Client: Which surface does this minibinder cover on its target, a nuclear transport factor 2 family protein from Mycobacterium sp. URHB0044?

The target sequence is: MTAGQNTVDAAAWVREHYATGTDALSVEGFVRDLADDVRMVSPAGELSGLAAVRASARALFSVLSALRHEIHTVATPSPSTIVVDATVTYWFLSGHQTSLPAVTTFQMRDGQVAIIHLDMDMTALRPAT

The starting binder is: PRQKEAKVDGFRFILKFSPRMGVGMLFIFDDDDEDPDADAVFDYMGLGVDDLDEFLDEVREELESLPESVREAFEEFVERIR

Modelled complex:
């Protein structure tokens, strides 16, 4: 059974992925289901390979006190594609807090995530002075 | 946004810098970046910085605790991306 087989399984996988990874500020939880050659694509650019994606998560989580996804919809436009519409709230160690809409697409391959596309306006992550 | 990767003196550098977003990231790996389980020798995210040289100065400060070989490779990387 893979995370992208149907919408019910995909929604359960997404909830677990966030709960054990990003929303727990757990680098190992975030990377657990990612392929060794995962690509992470965002408006800030692309990272290639599990080691680089792990480093990115570690760097981000190191400046946060908390992170939370509020999932609005999970869609499966194909057996290998999961699209998540969510509001993401970031609590920074600086005391800054921001919430922003995000659309995340997971491309699955052999039960692992091969590509993460993150669509969000990342200027909202800029801390207040 | 500026994104640069380079191999310098046995290290692999990854720079992502977005002045519009005020965010910079720099990662350093030993040159064997084919290991998916490799931890970065160094990872850093700078917030509220919109000048590349200022970001690189922040990185330089954070690198003071690392071996001279890493610091020297960083300075060569900086020269390459100018």
């Amino acid at each position: 059974m893979t995370a992208g087989q149907n919408t019910v399984d995909a929604a359960a996988w997404v909830r677990e992925h966030y709960a054990t990874g990003t929303d727990a500020l757990s680098v190992e939880g975030f990377v657990r289901d990612l392929a060794d050659d995962v690509r992470m694509v965002s408006p800030a650019g692309e990272l290639s390979g599990l080691a680089a994606v792990r480093a990115s998560a570690r760097a981000l989580f190191s400046v946060l006190s908390a992170l939370r996804h509020e999932i609005h919809t999970v869609a499966t436009p194909s057996p290998s594609t999961i699209v998540v519409d969510a509001t993401v709230t970031y609590w920074f160690l600086s005391g800054h807090q921001t919430s922003l809409p995000a659309v995340t697409t997971f491309q699955m391959r052999d039960g692992q995530v091969a590509i993460i596309h993150l669509d969000m306006d990342m200027t909202a992550l800029r801390p207040a002075t | 946004p500026r994104q640069k990767e380079a191999k310098v003196d046995g290290f692999r550098f990854i720079l992502k810098f977005s002045p519009r977003m005020g965010v910079g990231m720099l990662f350093i790996f030993d040159d064997d970046d084919e290991d998916p389980d490799a931890d970065a020798v160094f990872d850093y995210m700078g917030l509220g910085v919109d000048d590349l040289d200022e970001f690189l100065d922040e990185v330089r400060e954070e690198l003071e605790s690392l071996p001279e070989s890493v610091r020297e490779a960083f300075e060569e990387f900086v020269e390459r991306i100018r």

Consultant: It lays its strands and loops over the helical stretch from target Ala51 to Val63, which presents small and hydrophobic side chains alongside Arg54 and Arg58. It also reaches target Leu47, Phe92 and the loops around Pro43 and Met122. All the structures and binding effects here are computed, and none is measured.

Client: What's the verdict on binder Pro36 to Asp?

Consultant: Unfavourable, with weaker predicted binding. The loop proline rests against target Asp36, and its backbone hydrogen-bonds to target Arg54. The variant has no reliable placement on the target. Aspartate may loosen the loop while bringing like charges together.

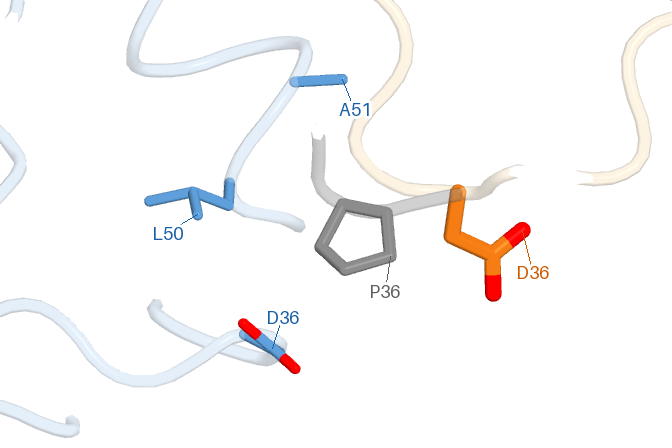
Binder Pro36 to Asp near target Asp36, Leu50 and Ala51, with the old side chain gray, the new one orange and target residues blue. In every panel, a dashed line is a polar contact in that particular model; the description keeps to bonds found in a majority of the models.

Client: Give me a call on Gly22 to Ser with Asp37 to Ala: keep, cut, or indifferent?

Consultant: Cut; predicted binding worsens. Binder Gly22 only grazes target Arg126, while binder Asp37 forms a salt bridge with target Arg54. The variant's position is uncertain. Losing the charge pair is a plausible cause, but the two mutations can't be separated here.

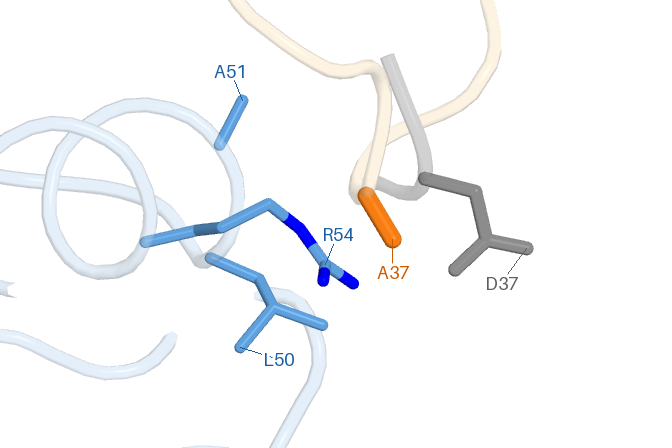
Binder Asp37 to Ala beside target Leu50, Ala51 and Arg54.

Client: Is the Phe27 to Tyr variant worth pursuing for binding?

Consultant: No, it is predicted to bind far worse. From its strand, binder Phe27 lies against target Leu47, Ala55 and Ser56. Tyrosine yields no trustworthy complex, perhaps because its hydroxyl finds neither room nor a hydrogen-bond partner in that largely nonpolar patch.

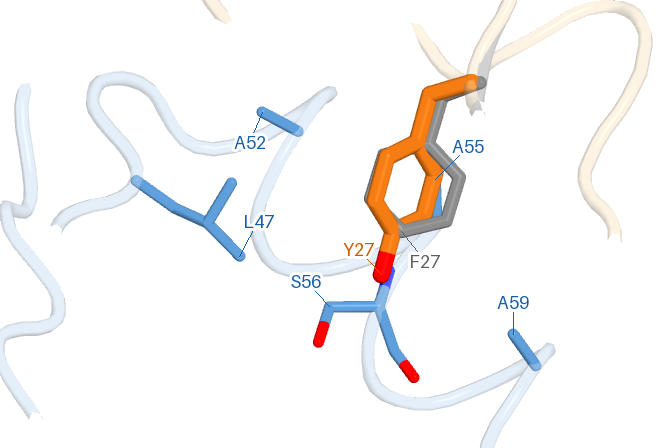
Binder Phe27 to Tyr, laid onto the earlier design's pose, near target Leu47, Ala55 and Ser56.

Client: Does Asp43 to Ala retain, exceed, or fall short of the starting design's binding?

Consultant: It exceeds it by a wide predicted margin and becomes the current lead. The strand aspartate forms a salt bridge with target Arg58, whereas alanine sits against target Ala55. Binder Ser18 and Val23 gain contact with target Ala44 and Met122 respectively, and the backbone of binder Ala40 hydrogen-bonds to Arg58. Binder Asp39 loses its own bridge to Arg58, and binder Pro19 and Arg20 lose backbone bonds to target Arg126. The benefit may come from this broader resettling.

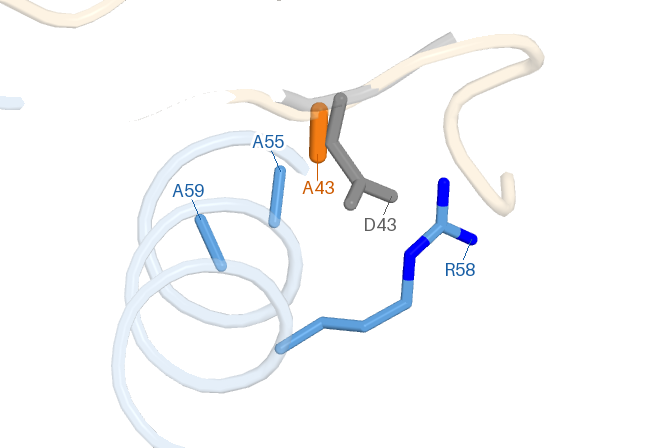
Binder Asp43 to Ala beside target Ala55, Arg58 and Ala59.

Client: Is Phe27 to Leu an improvement over the current lead?

Consultant: No, it's a predicted step backward. Leucine keeps target Ala55 but no longer reaches target Leu47 or Ser56. The binder's backbone bonds to target Arg126 return, while its Lys16 loses a hydrogen bond to the backbone of target Glu46, and its Ser18 and Val23 leave target Ala44. In this setting, the smaller side chain seems to shift the fit.

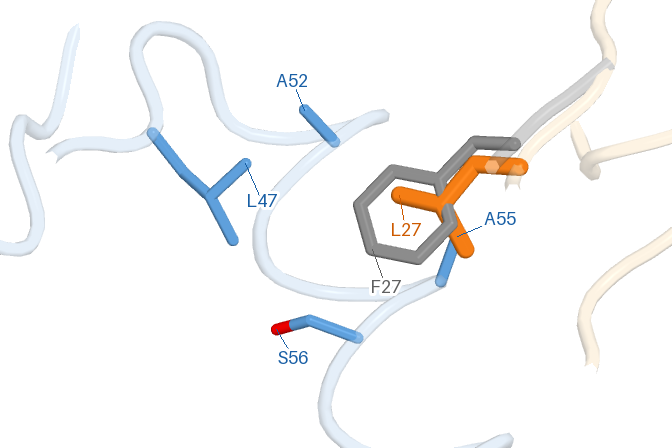
Binder Phe27 to Leu near target Leu47, Ala52, Ala55 and Ser56.

Client: Is binder Leu47 to Val bad news for binding?

Consultant: Yes, very bad news in the prediction. This strand leucine touches target Phe92. Valine meets target Leu125 instead, and binder Ser18 and Val23 come away from target Ala44. Valine is hydrophobic too, but probably too short to fill the site.

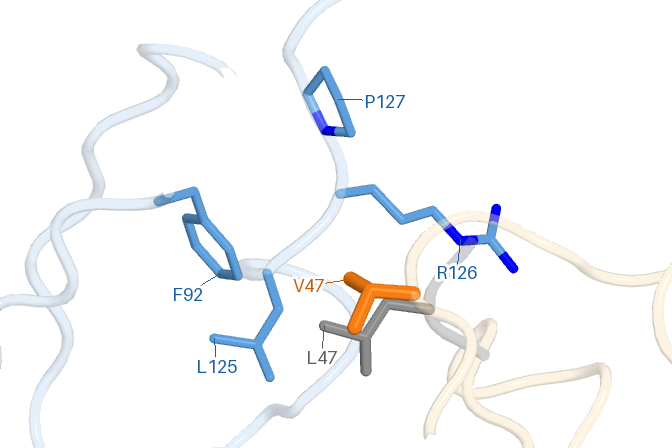
Binder Leu47 to Val near target Phe92, Leu125 and Pro127.

Client: What's the verdict on Arg20 to Thr?

Consultant: Neutral. Predicted binding is about unchanged, so the current lead stays. The loop arginine only brushes target Thr123 and Arg126, and threonine just brushes Thr123. A side chain so peripheral probably contributes little.

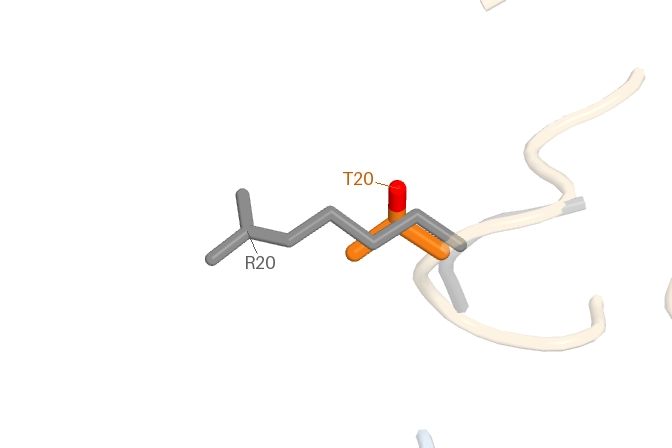
Binder Arg20 to Thr, with no target residue close enough to be drawn.

Client: Keep, cut, or indifferent on Asp37 to Ile?

Consultant: Cut; predicted binding worsens sharply. Isoleucine cannot replace the binder's salt bridge to target Arg54, and no dependable arrangement emerges. Together with the earlier variant carrying alanine here, this suggests that the loop needs its negative charge.

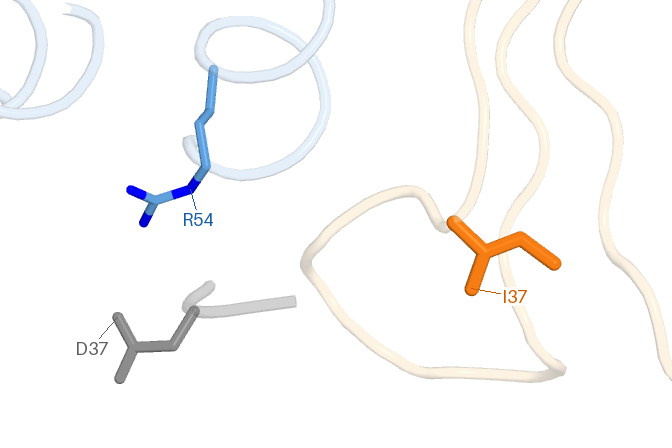
Binder Asp37 to Ile, laid onto the earlier design's pose, beside target Arg54.

Client: Is Ser18 to Asn with Phe27 to Pro worth pursuing?

Consultant: No, it is expected to bind far worse. In the current lead, Ser18 touches target Ala44 and Phe27 covers target Leu47, Ala55 and Ser56. The variant can't be placed with confidence. Proline removes the aromatic ring and tends to disrupt strands, though this pair alone cannot assign the blame.

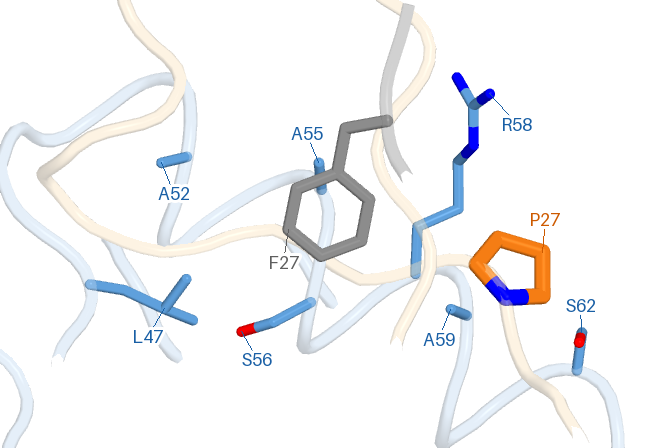
Binder Phe27 to Pro, laid onto the earlier design's pose, near target Leu47, Ala55 and Ser56.

Client: Does binder Leu47 to Lys retain, exceed, or fall short of the current lead's binding?

Consultant: It falls far short in the prediction. Leucine's contact with target Phe92 gives way to an uncertain complex. Lysine has length, but its charge is probably unwelcome among hydrophobic neighbours and close to target Arg126.

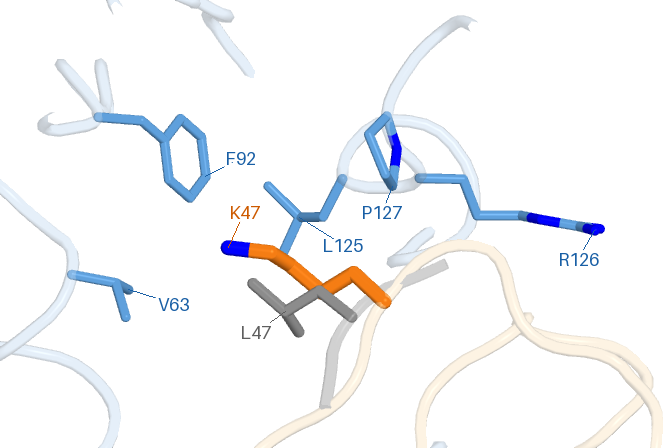
Binder Leu47 to Lys near target Val63, Phe92, Leu125 and Arg126.

Client: Is Phe29 to Ile an improvement over the current lead?

Consultant: No, it's a large predicted step backward. The strand phenylalanine touches target Ala51, and isoleucine touches both Ala51 and Ala52, so local contacts don't explain the drop. The binder may sit differently overall: its Gln3 and Arg12 gain hydrogen bonds to the target backbone, while its Lys16 loses the bond to target Glu46, its Ser18 leaves target Ala44, and its Met21 leaves target Pro43.

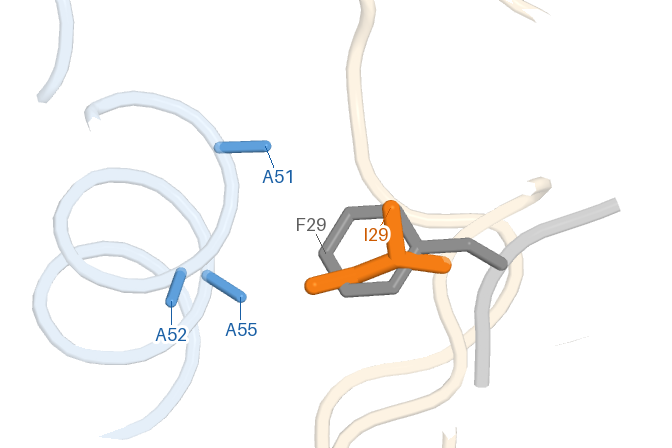
Binder Phe29 to Ile beside target Ala51, Ala52 and Ala55.

Client: Is Tyr44 to Phe bad news for binding?

Consultant: Yes, predicted binding falls steeply, and the variant has no reliable placement. This strand tyrosine hardly meets target Ala59, so its interface contacts offer no explanation. Its hydroxyl might matter within the binder itself.

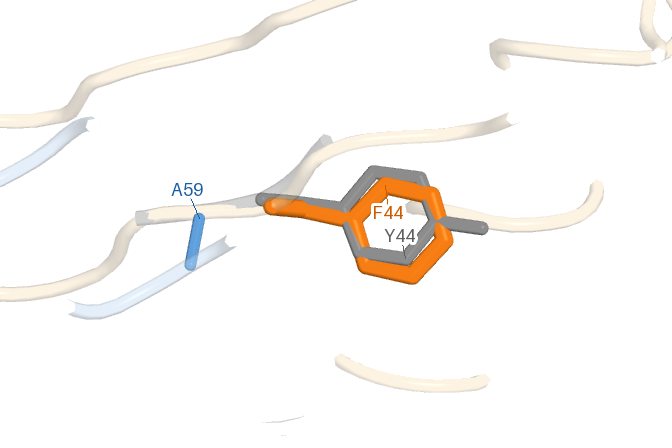
Binder Tyr44 to Phe near target Ala59.

Client: What's the verdict on Ser18 to Asn alone?

Consultant: Favourable: predicted binding improves, and this becomes the current lead. Serine rests against target Ala44, while the longer asparagine hydrogen-bonds to the backbone of target Pro43. Binder Met25 also picks up Ala44. The amide appears well suited to that loop's backbone, which points to proline as the problem in the earlier pair.

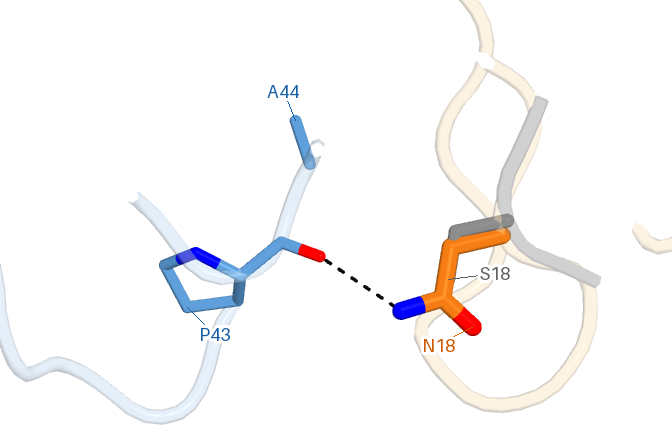
Binder Ser18 to Asn beside target Pro43 and Ala44.

Client: Give me a call on binder Met21 to Gln with Leu47 to Phe.

Consultant: Keep; predicted binding improves, and both mutations enter the current lead. In its loop, glutamine preserves methionine's contacts with target Pro43 and Met122 and adds a hydrogen bond to the Met122 backbone. Leucine now touches target Phe92 and Leu125, and phenylalanine extends that to target Leu60 and Pro127, plausibly filling the hydrophobic site better. Binder Met45 also trades target Ala59 for Ser56. Either mutation, or both, could supply the gain.

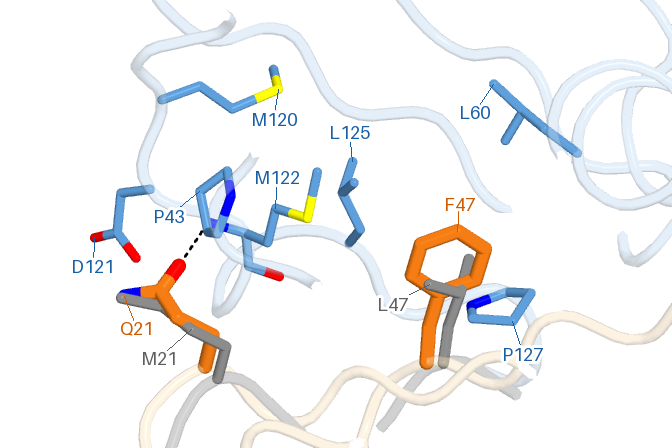
Binder Met21 to Gln and Leu47 to Phe, with target Pro43, Leu60, Met122, Leu125 and Pro127.

Client: Is the Ala43 to Lys variant worth pursuing?

Consultant: No, it is predicted to bind far worse. Binder Ala43 sits against target Ala55, and with lysine the complex is uncertain. A long, positive side chain may crowd the helix and repel target Arg58.

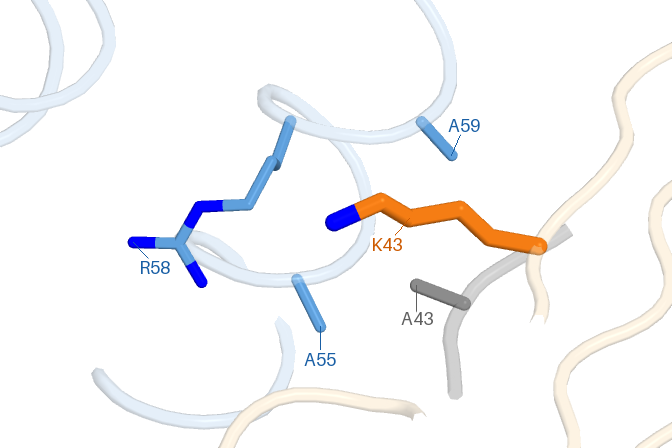
Binder Ala43 to Lys beside target Ala55, Arg58 and Ala59.

Client: Does Ala43 to Asp retain, exceed, or fall short of the current lead's binding?

Consultant: It roughly retains it in the prediction, so alanine stays. Aspartate keeps target Ala55 and adds target Arg58 and Ala59, though without a salt bridge, and binder Ala40 loses its backbone bond to Arg58. Alanine's large earlier advantage therefore seems to depend on the rest of the binder.

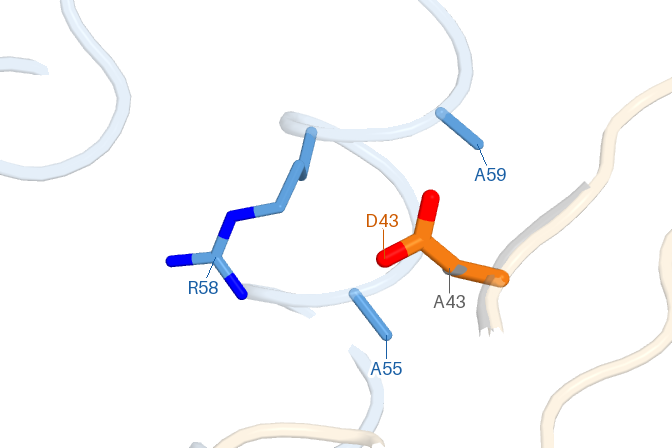
Binder Ala43 to Asp beside target Ala55, Arg58 and Ala59.

Client: Is Phe27 to Leu an improvement on the current lead as it now stands?

Consultant: No, it's predicted to be on par, and phenylalanine stays. Leucine gives up target Leu47 and Ser56, keeps Ala55 and gains Ala52. Binder Met25 moves from target Ala44 to Ser56, which binder Met45 leaves, and binder Phe29 adds target Ala52. Those adjustments, or the mutations adopted since, may explain why leucine is now tolerated.

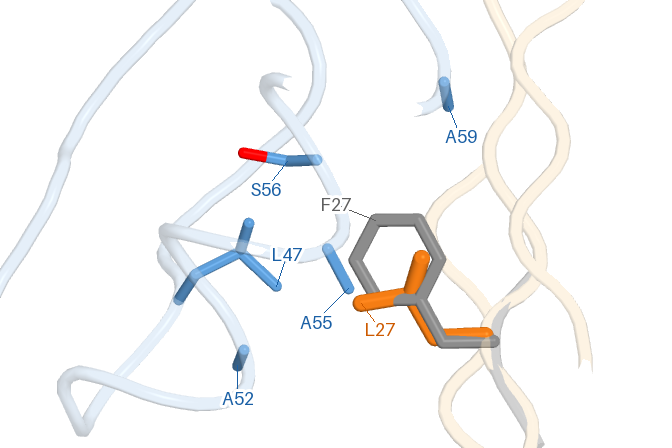
Binder Phe27 to Leu near target Leu47, Ala52, Ala55 and Ser56.

Client: Is Phe27 to Ala with Ala43 to Asp bad news for binding?

Consultant: Yes, predicted binding weakens. Binder Ala27 scarcely reaches target Ala55 and misses target Leu47 and Ser56. Binder Asp43 forms a salt bridge with target Arg58 and a hydrogen bond to the backbone of target Ala59, but binder Pro36 loses its contacts with target Asp36 and Ala51. Since aspartate alone is neutral, the lost bulk at position 27 is the likelier cause.

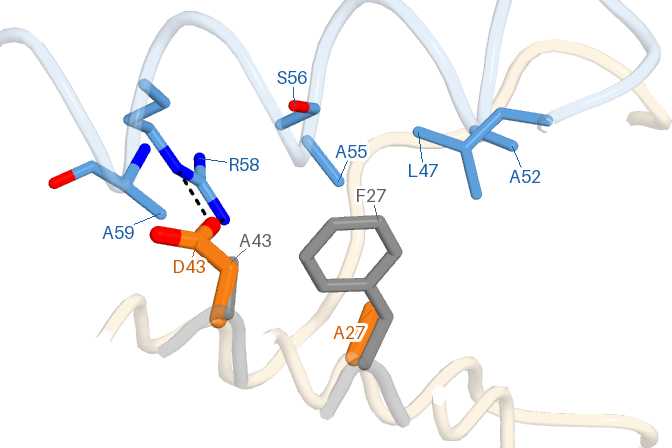
Binder Phe27 to Ala and Ala43 to Asp, near target Leu47, Ala55, Ser56, Arg58 and Ala59.

Client: Which design comes out best overall?

Consultant: The one carrying Ser18 to Asn, Met21 to Gln, Asp43 to Ala and Leu47 to Phe. It has a confidently modelled interface and is predicted to bind far better than the start.

Its sequence is: PRQKEAKVDGFRFILKFNPRQGVGMLFIFDDDDEDPDADAVFAYMGFGVDDLDEFLDEVREELESLPESVREAFEEFVERIR

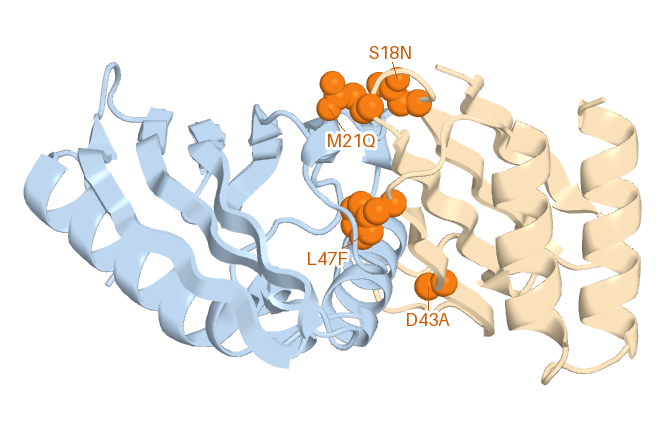
The whole final complex, with the target pale blue, the binder pale orange and side chains that differ from the start as orange spheres.

Client: So what does this target want from a binder?

Consultant: The predictions favor hydrophobic coverage of its helix and the neighbouring patch. Binder Phe27 covers target Leu47, Ala55 and Ser56, with leucine an equal only in the later setting. Binder Phe29 suits target Ala51, and binder position 47 wants a large nonpolar side chain toward target Leu60, Phe92, Leu125 and Pro127.

Around that, they favor binder Asp37 paired with target Arg54, Pro36 beside it, and Asn18 bonding to the backbone of target Pro43. Binder Gln21 adds a similar bond at target Met122, though its benefit is seen only together with Phe47. Binder position 43 suits alanine, or aspartate in the later setting, and position 20 accepts threonine.

In the binder, they argue against lysine at 43 or 47, valine at 47, isoleucine at 29 or 37, aspartate at 36, phenylalanine in place of Tyr44, and tyrosine or, probably, proline or alanine at 27.